The target is a sigma factor-like helix-turn-helix DNA-binding protein from Staphylococcus gallinarum, possibly a single domain of it. The site is a mostly helical surface mixing aromatic and aliphatic side chains with charged and polar ones.

Target sequence: MQSEDCDFEIVTVDDTIYFNELDTLISSIANDKEYLIFWLISEGRTYEDVGKIFNLSGERIRQIFDGLLEKLP

The binder is a nanobody, numbered sequentially along the chain rather than by an antibody scheme.

Starting sequence: QVQLVESGGGLVQAGGSLRLSCAASGSISIIFRMGWYRQAPGKERELVAAIRLNGATIYADSVKGRFTISRDNAKNTVYLQMNSLKPEDTAVYYCNFDGLVDYSGSTYVEHYWGKGTPVTVSS

Predicted starting complex, target first:
């Protein structure tokens, strides 16, 4: 596994660059609802909190988020 | 309570340019998508352009290369620069914001529409 794919430590300018590339890739494949879900999770909200916004379970939000990541090349 | 105010429409000759602006009055926590739609007489409303929070844009095929959408997040304002205008661009242009609004400890997705600004392109 490349260290560039690690979610542990996003604290530097280099980490900001990698996040921006991920955001660009997700934006290219996600519809507007999916992109908002991705963005809210990436901002640190829990799956459950995002679920409340969309009237979905946290599990469903997790499935959507994971599904977007699986579509990336 | 939130109102979108469009400006910049009017009458222009074919080949000319206009710049539309749309600003939100009131409190919106985050506007994650801003867009422009248009509706000509006797036609259905169609998407012209939209821009996401990260700057990603989409355009209708009929306006690609001629129109440019941009946003100023600090001012909660979206712009549409319309160049090389054609009579077929004649329509009422509506701005649309999708945002998150917090009240009473809850977060909501809200969809806002402007009242529209007419654009007429004469031949």

All structures and binding changes here are computed, not measured. Each variant is built on the current lead and compared with it.

What does I30Y/T107Y do, when binder Ile30 in CDR1 rests on target Trp39, and Thr107 in CDR3 on target Ile53?

Prediction: The pair is expected to reduce affinity. No reliable pose emerges, so contacts cannot explain the loss.

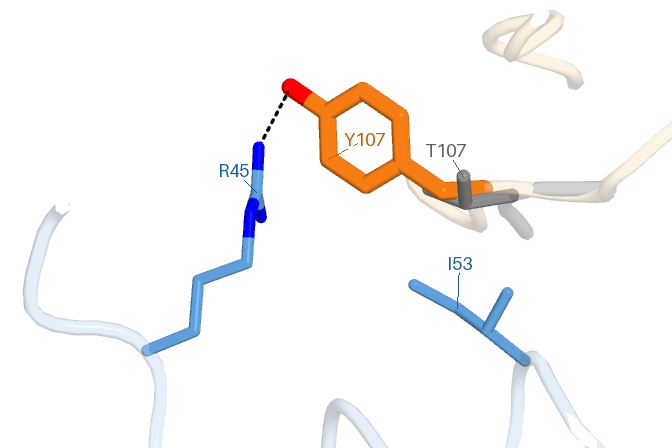
T107Y beside target Arg45 and Ile53, with the old side chain gray, the new one orange and target residues blue. Dashes in these pictures mark polar contacts in a single prediction; the text follows the consensus of the predictions, so the two can differ.

How does I30Y/A56S fare, changing the same Trp39 contact and binder Ala56, which grazes target Ser27 from CDR2?

Prediction: It is predicted to impair binding, again without a dependable pose. Both variants share Tyr30, which may fit poorly in the starting arrangement.

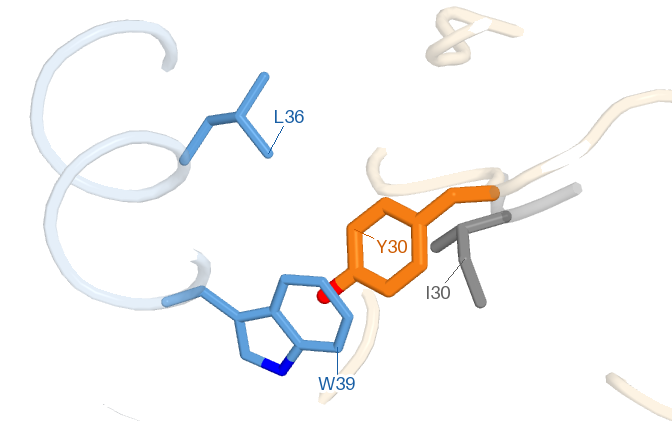
I30Y overlaid on the earlier pose, near target Leu36 and Trp39.

What about N54Y/T107Y, where CDR2's Asn54 hydrogen-bonds to and lies against target Asp23 and Tyr35, and Thr107 touches target Ile53?

Prediction: The modelled interaction gets much stronger, and this becomes the current lead. Tyr54 lies against target Phe19, Asp23 and Trp39, hydrogen-bonds to Glu43, and bonds to Asp23 through its backbone. Tyr107 still touches Ile53. The pose shifts: binder Leu53 gains target Tyr35, while Ile30 leaves Trp39. A ring among aromatics with its hydroxyl reaching an acid plausibly explains the gain, though neither mutation is isolated.

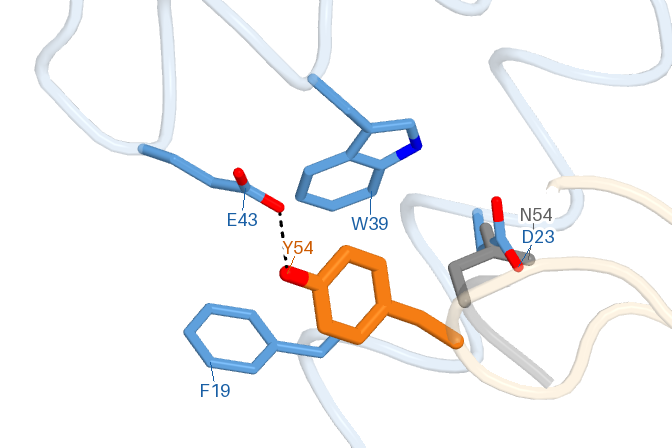
N54Y among target Phe19, Asp23, Trp39 and Glu43, with the old binder overlaid on the new pose.

What follows from Y54G/A56G, given those Tyr54 contacts and an Ala56 that now touches target Asp23 and Thr24, its backbone bonding to Asp23?

Prediction: Binding is predicted to diminish sharply, and the pose is uncertain. Glycines probably remove packing surface and loosen the loop.

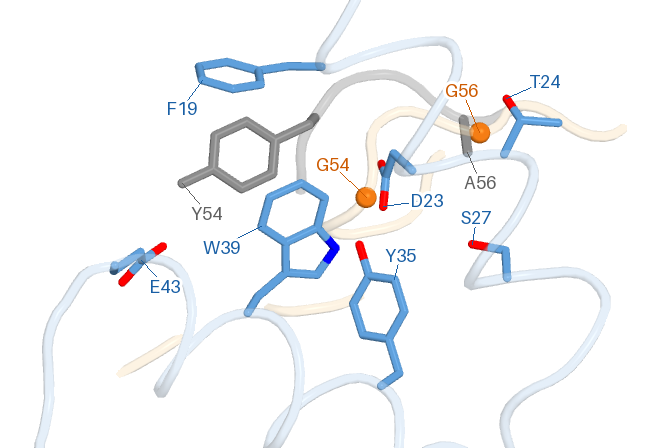
Y54G/A56G overlaid on the earlier pose, near target Phe19, Asp23, Thr24 and Trp39.

Consider F32Y/Y54M: what happens when binder Phe32, against target Asp32 and Leu36, changes along with the Tyr54 that reaches target Glu43?

Prediction: This is predicted to be very damaging. Tyr32 keeps both neighbours and Met54 retains the packing, but the Glu43 hydrogen bond is gone. That bond or the flat ring may matter, although Tyr32 could also carry a cost.

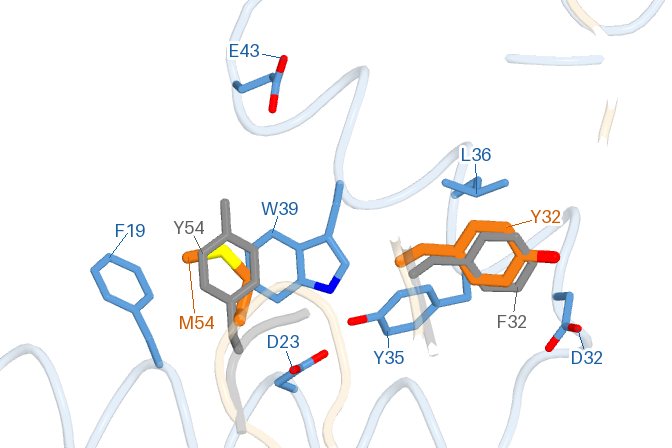
F32Y/Y54M with target Phe19, Asp32, Leu36, Trp39 and Glu43.

How does G55S/A56Q affect the CDR2 turn, where the Gly55 backbone bonds to target Asn20 and Asp23, and Ala56 sits against Asp23 and Thr24?

Prediction: Affinity is expected to fall steeply. No trustworthy pose is found; glutamine may crowd a turn lying so near the helix.

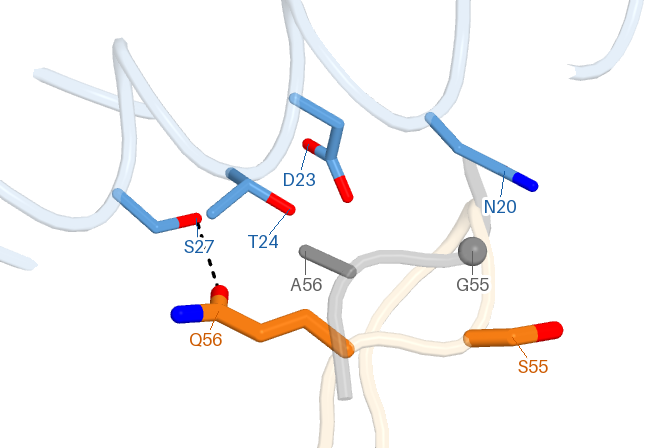
G55S/A56Q beside target Asn20, Asp23, Thr24 and Ser27.

What comes of I30Y/R52K, with binder Ile30 now on target Leu40, and Arg52 salt-bridged to target Asp32 and leaning on Tyr35?

Prediction: The pair is predicted to be advantageous and becomes the current lead. Tyr30 contacts target Leu36, Leu40 and Glu43, hydrogen-bonding to the last. Lys52 trades the salt bridge for a hydrogen bond to target Ser27 and stays on Tyr35. The shifted pose may give Tyr30 a seat it previously lacked, though Lys52 may share the credit.

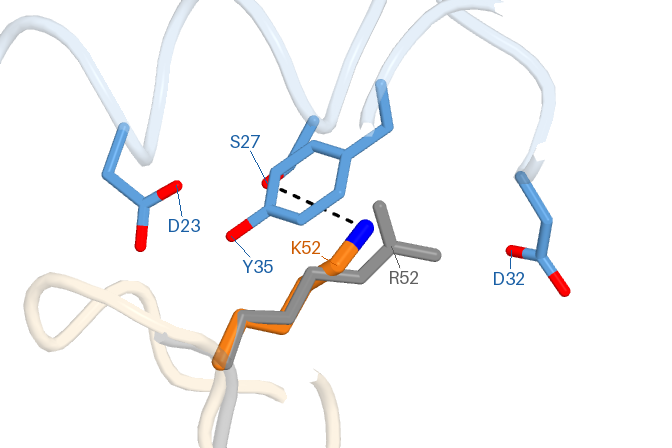
R52K near target Asp23, Ser27, Asp32 and Tyr35.

What does Y30F/Y54T mean for the two binder tyrosines that hydrogen-bond to target Glu43, one beside Leu36 and Leu40, the other beside Phe19 and Trp39?

Prediction: It is predicted to impair binding severely, with no settled pose. Phenylalanine lacks the hydroxyl and threonine the reach, so both Glu43 bonds are presumably forfeited.

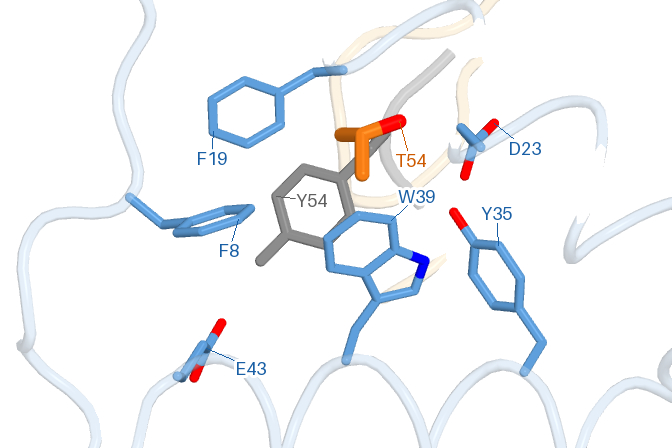
Y54T near target Phe19, Asp23, Trp39 and Glu43.

And Y30Q/F32Y, which alters Tyr30, on target Leu36, Leu40 and Glu43, and Phe32, also on Leu36?

Prediction: The modelled interaction gets far weaker. Gln30 still bonds to Glu43 but loses the leucines, while Tyr32 touches target Tyr35 and Leu36. The hydrogen bond alone may be insufficient, although Tyr32 is again a suspect.

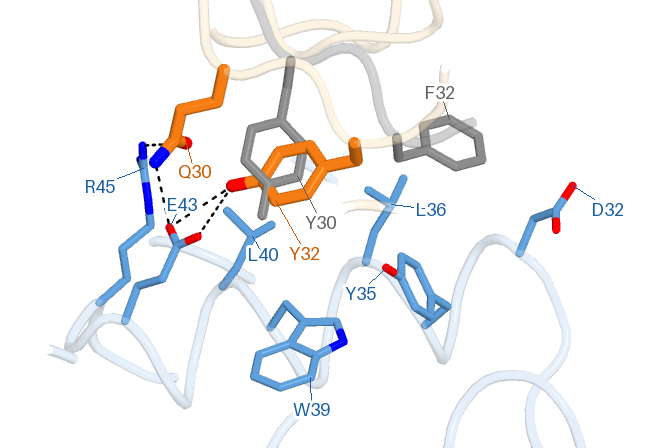
Y30Q/F32Y with target Tyr35, Leu36, Leu40 and Glu43.

What results from R33W/L53V, when binder Arg33 salt-bridges to target Asp32, and Leu53 nestles against target Tyr35 and Trp39 with a backbone bond to Tyr35?

Prediction: A large loss of affinity is expected, and placement is unreliable. Tryptophan cannot replace the charge, and valine may be too short for the aromatic pair.

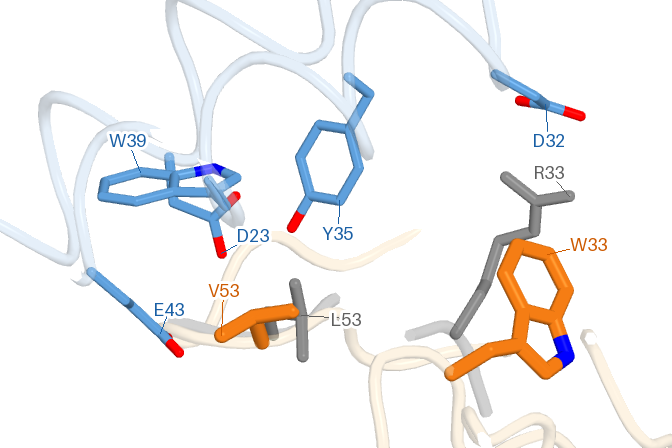
R33W/L53V near target Asp32, Tyr35 and Trp39.

How does Y30L/K52R compare, replacing Tyr30 at the target's leucines and Glu43, and Lys52 at target Ser27 and Tyr35?

Prediction: It is predicted to diminish binding. Arg52 keeps the Ser27 bond and regains the Asp32 salt bridge, but Leu30 only brushes Leu36 and Leu40. The bridge apparently cannot repay the lost tyrosine.

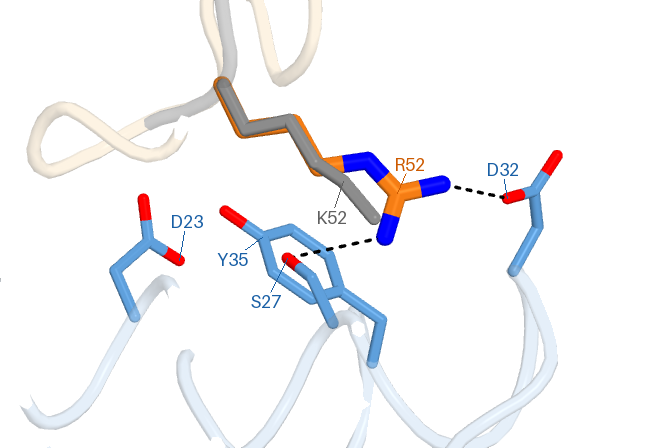
K52R beside target Asp23, Ser27, Asp32 and Tyr35.

What is the effect of Y30H/F32I, where both original rings cover target Leu36, and Tyr30 also reaches Leu40 and Glu43?

Prediction: The change is predicted to be highly damaging. Without a credible pose, thinner coverage of the leucines is only a guess at the cause.

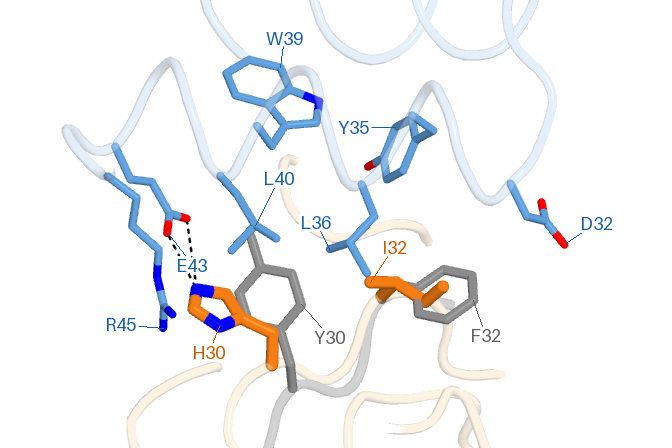
Y30H/F32I near target Leu36, Leu40 and Glu43.

Where does Y30T/L100M lead, changing that same Tyr30 and CDR3's Leu100, which touches target Ile53?

Prediction: The modelled interaction weakens greatly. Thr30 makes no lasting contact, and Met100 moves to target Leu36. Threonine seems too short to span the gap.

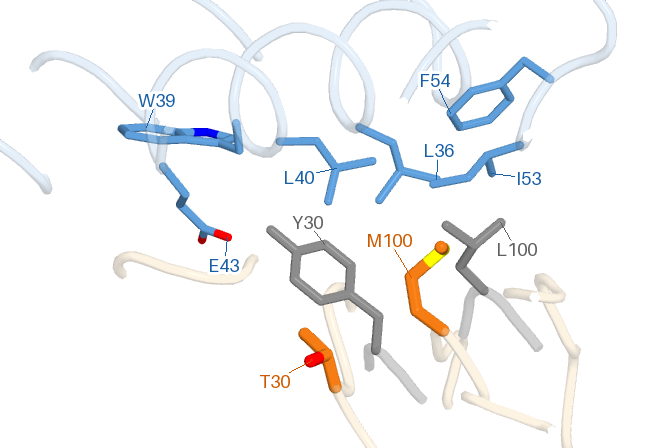
Y30T/L100M with target Leu36, Leu40, Glu43 and Ile53.

What about G55V/L100F, with the Gly55 backbone bonded to target Asn20 and Asp23, and Leu100 on target Ile53?

Prediction: Binding is predicted to be heavily impaired. Phe100 spreads over target Leu36, Ile53 and Phe54, but Val55 presses on Asn20 and Asp23 and loses the Asn20 bond. Binder Tyr54 also loses its backbone bond to Asp23. Branched valine may distort the turn, outweighing any added packing.

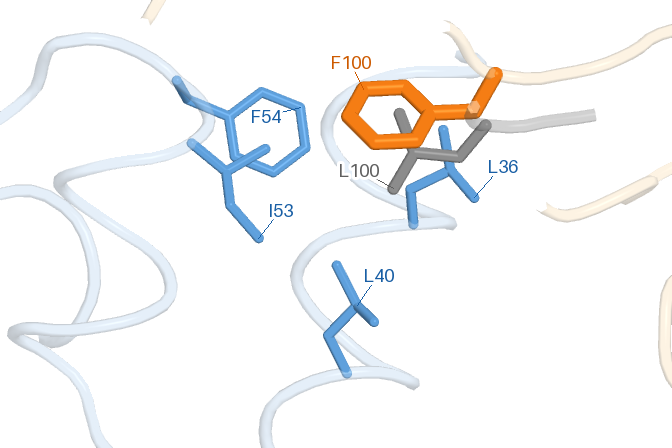
L100F among target Leu36, Leu40, Ile53 and Phe54.

How does Y30W/L100F perform, enlarging both the Tyr30 bonded to target Glu43 and the Leu100 on target Ile53?

Prediction: It is expected to reduce affinity substantially. Trp30 covers target Leu36, Trp39 and Leu40 but misses Glu43, while Phe100 meets target Leu40, Ile53 and Phe54. Bulk seems no substitute for the hydrogen bond, though Phe100 may itself be unfavorable.

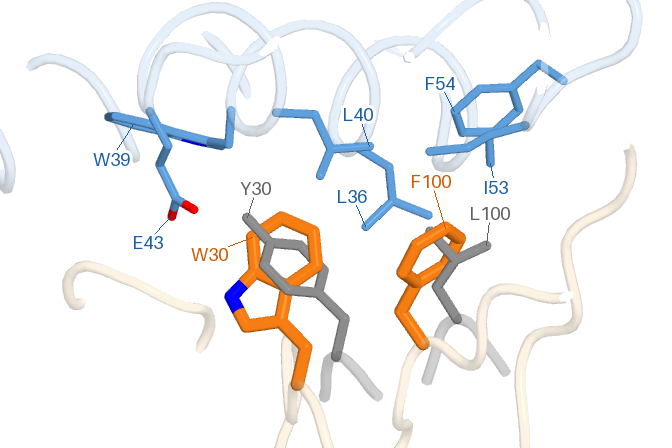
Y30W/L100F with target Leu36, Trp39, Leu40, Glu43, Ile53 and Phe54.

What does K52R/L100R bring, when Lys52 contacts target Ser27 and Tyr35, and Leu100 contacts target Ile53?

Prediction: It is predicted to be very damaging, with no convincing pose. Arg52 has been accommodated before, so the likelier problem is a charge at position 100 facing a hydrophobic patch.

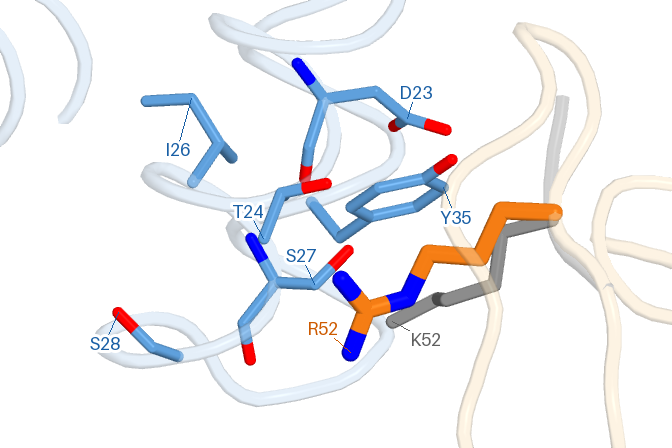
K52R overlaid on the earlier pose, near target Asp23, Ser27 and Tyr35.

What happens with G55N/Y107D, where the Gly55 backbone bonds to target Asn20 and Asp23, and Tyr107 lies on target Ile53?

Prediction: The pair is predicted to boost binding and becomes the current lead. Asn55 keeps both backbone bonds, and Asp107 has no stable contact. Binder Leu100 gains target Leu40, while Tyr108 rests on target Lys33 and bonds to its backbone. Asparagine readily adopts glycine-like turn conformations, and CDR3 may settle better without Tyr107; their contributions cannot be separated.

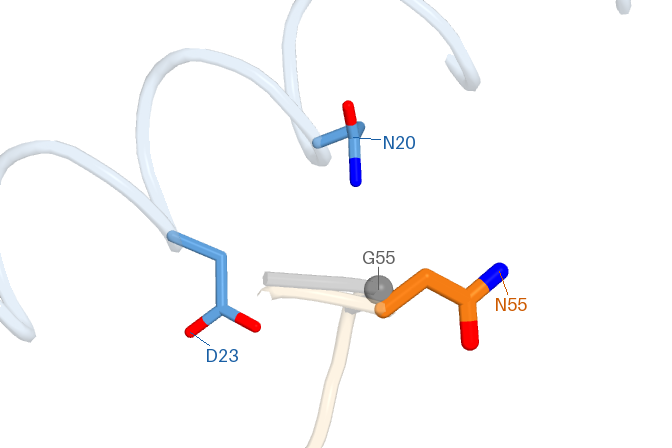
G55N beside target Asn20 and Asp23.

How does Y54N/N55G fare, replacing Tyr54, at target Phe19, Trp39 and Glu43, and Asn55, whose backbone bonds to target Asn20 and Asp23?

Prediction: The modelled interaction gets much weaker, and the pose is unresolved. Gly55 served in earlier leads, which points mainly to the missing tyrosine.

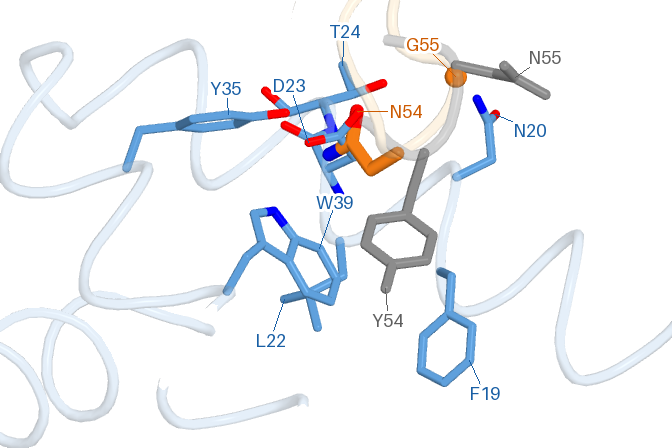
Y54N/N55G overlaid on the earlier pose, near target Phe19, Asn20, Asp23 and Trp39.

The best design overall is the G55N/Y107D variant, carrying I30Y/R52K/N54Y/G55N/T107D relative to the start. It is predicted to bind far better than the starting nanobody, with a confidently modelled interface.

Final sequence: QVQLVESGGGLVQAGGSLRLSCAASGSISYIFRMGWYRQAPGKERELVAAIKLYNATIYADSVKGRFTISRDNAKNTVYLQMNSLKPEDTAVYYCNFDGLVDYSGSDYVEHYWGKGTPVTVSS

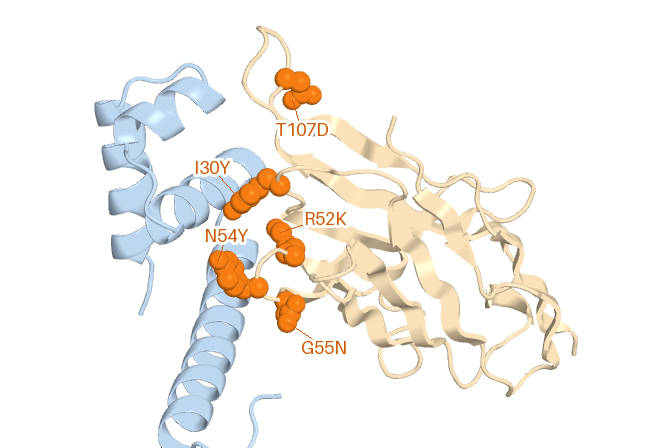
The whole final complex, with the target pale blue, the binder pale orange and side chains differing from the start as orange spheres.

The predictions favor tyrosines at binder positions 30 and 54, each combining ring packing with a hydrogen bond to target Glu43. Tyr54 covers target Phe19 and Trp39, and Tyr30, in the shifted pose, covers Leu36 and Leu40. Around them, the preferred design has Phe32 on target Leu36, Leu53 on Tyr35 and Trp39, a positive Arg33 at Asp32, and Lys52 at Ser27. Asparagine or glycine at 55 and a small alanine at 56 keep the backbone bonded to the helix bearing Asn20 and Asp23.

In CDR3, Leu100 suits target Leu40, Ile53 and Phe54, supported by binder Tyr108 at target Lys33 and Tyr103 at the target's Ile53 backbone; position 107 needs no direct contact. The predictions disfavor replacing either Glu43-bonding tyrosine, putting branched or long side chains in the CDR2 turn, and placing charge or extra bulk at 100. Since all mutations came in pairs, these single-position preferences remain inferences.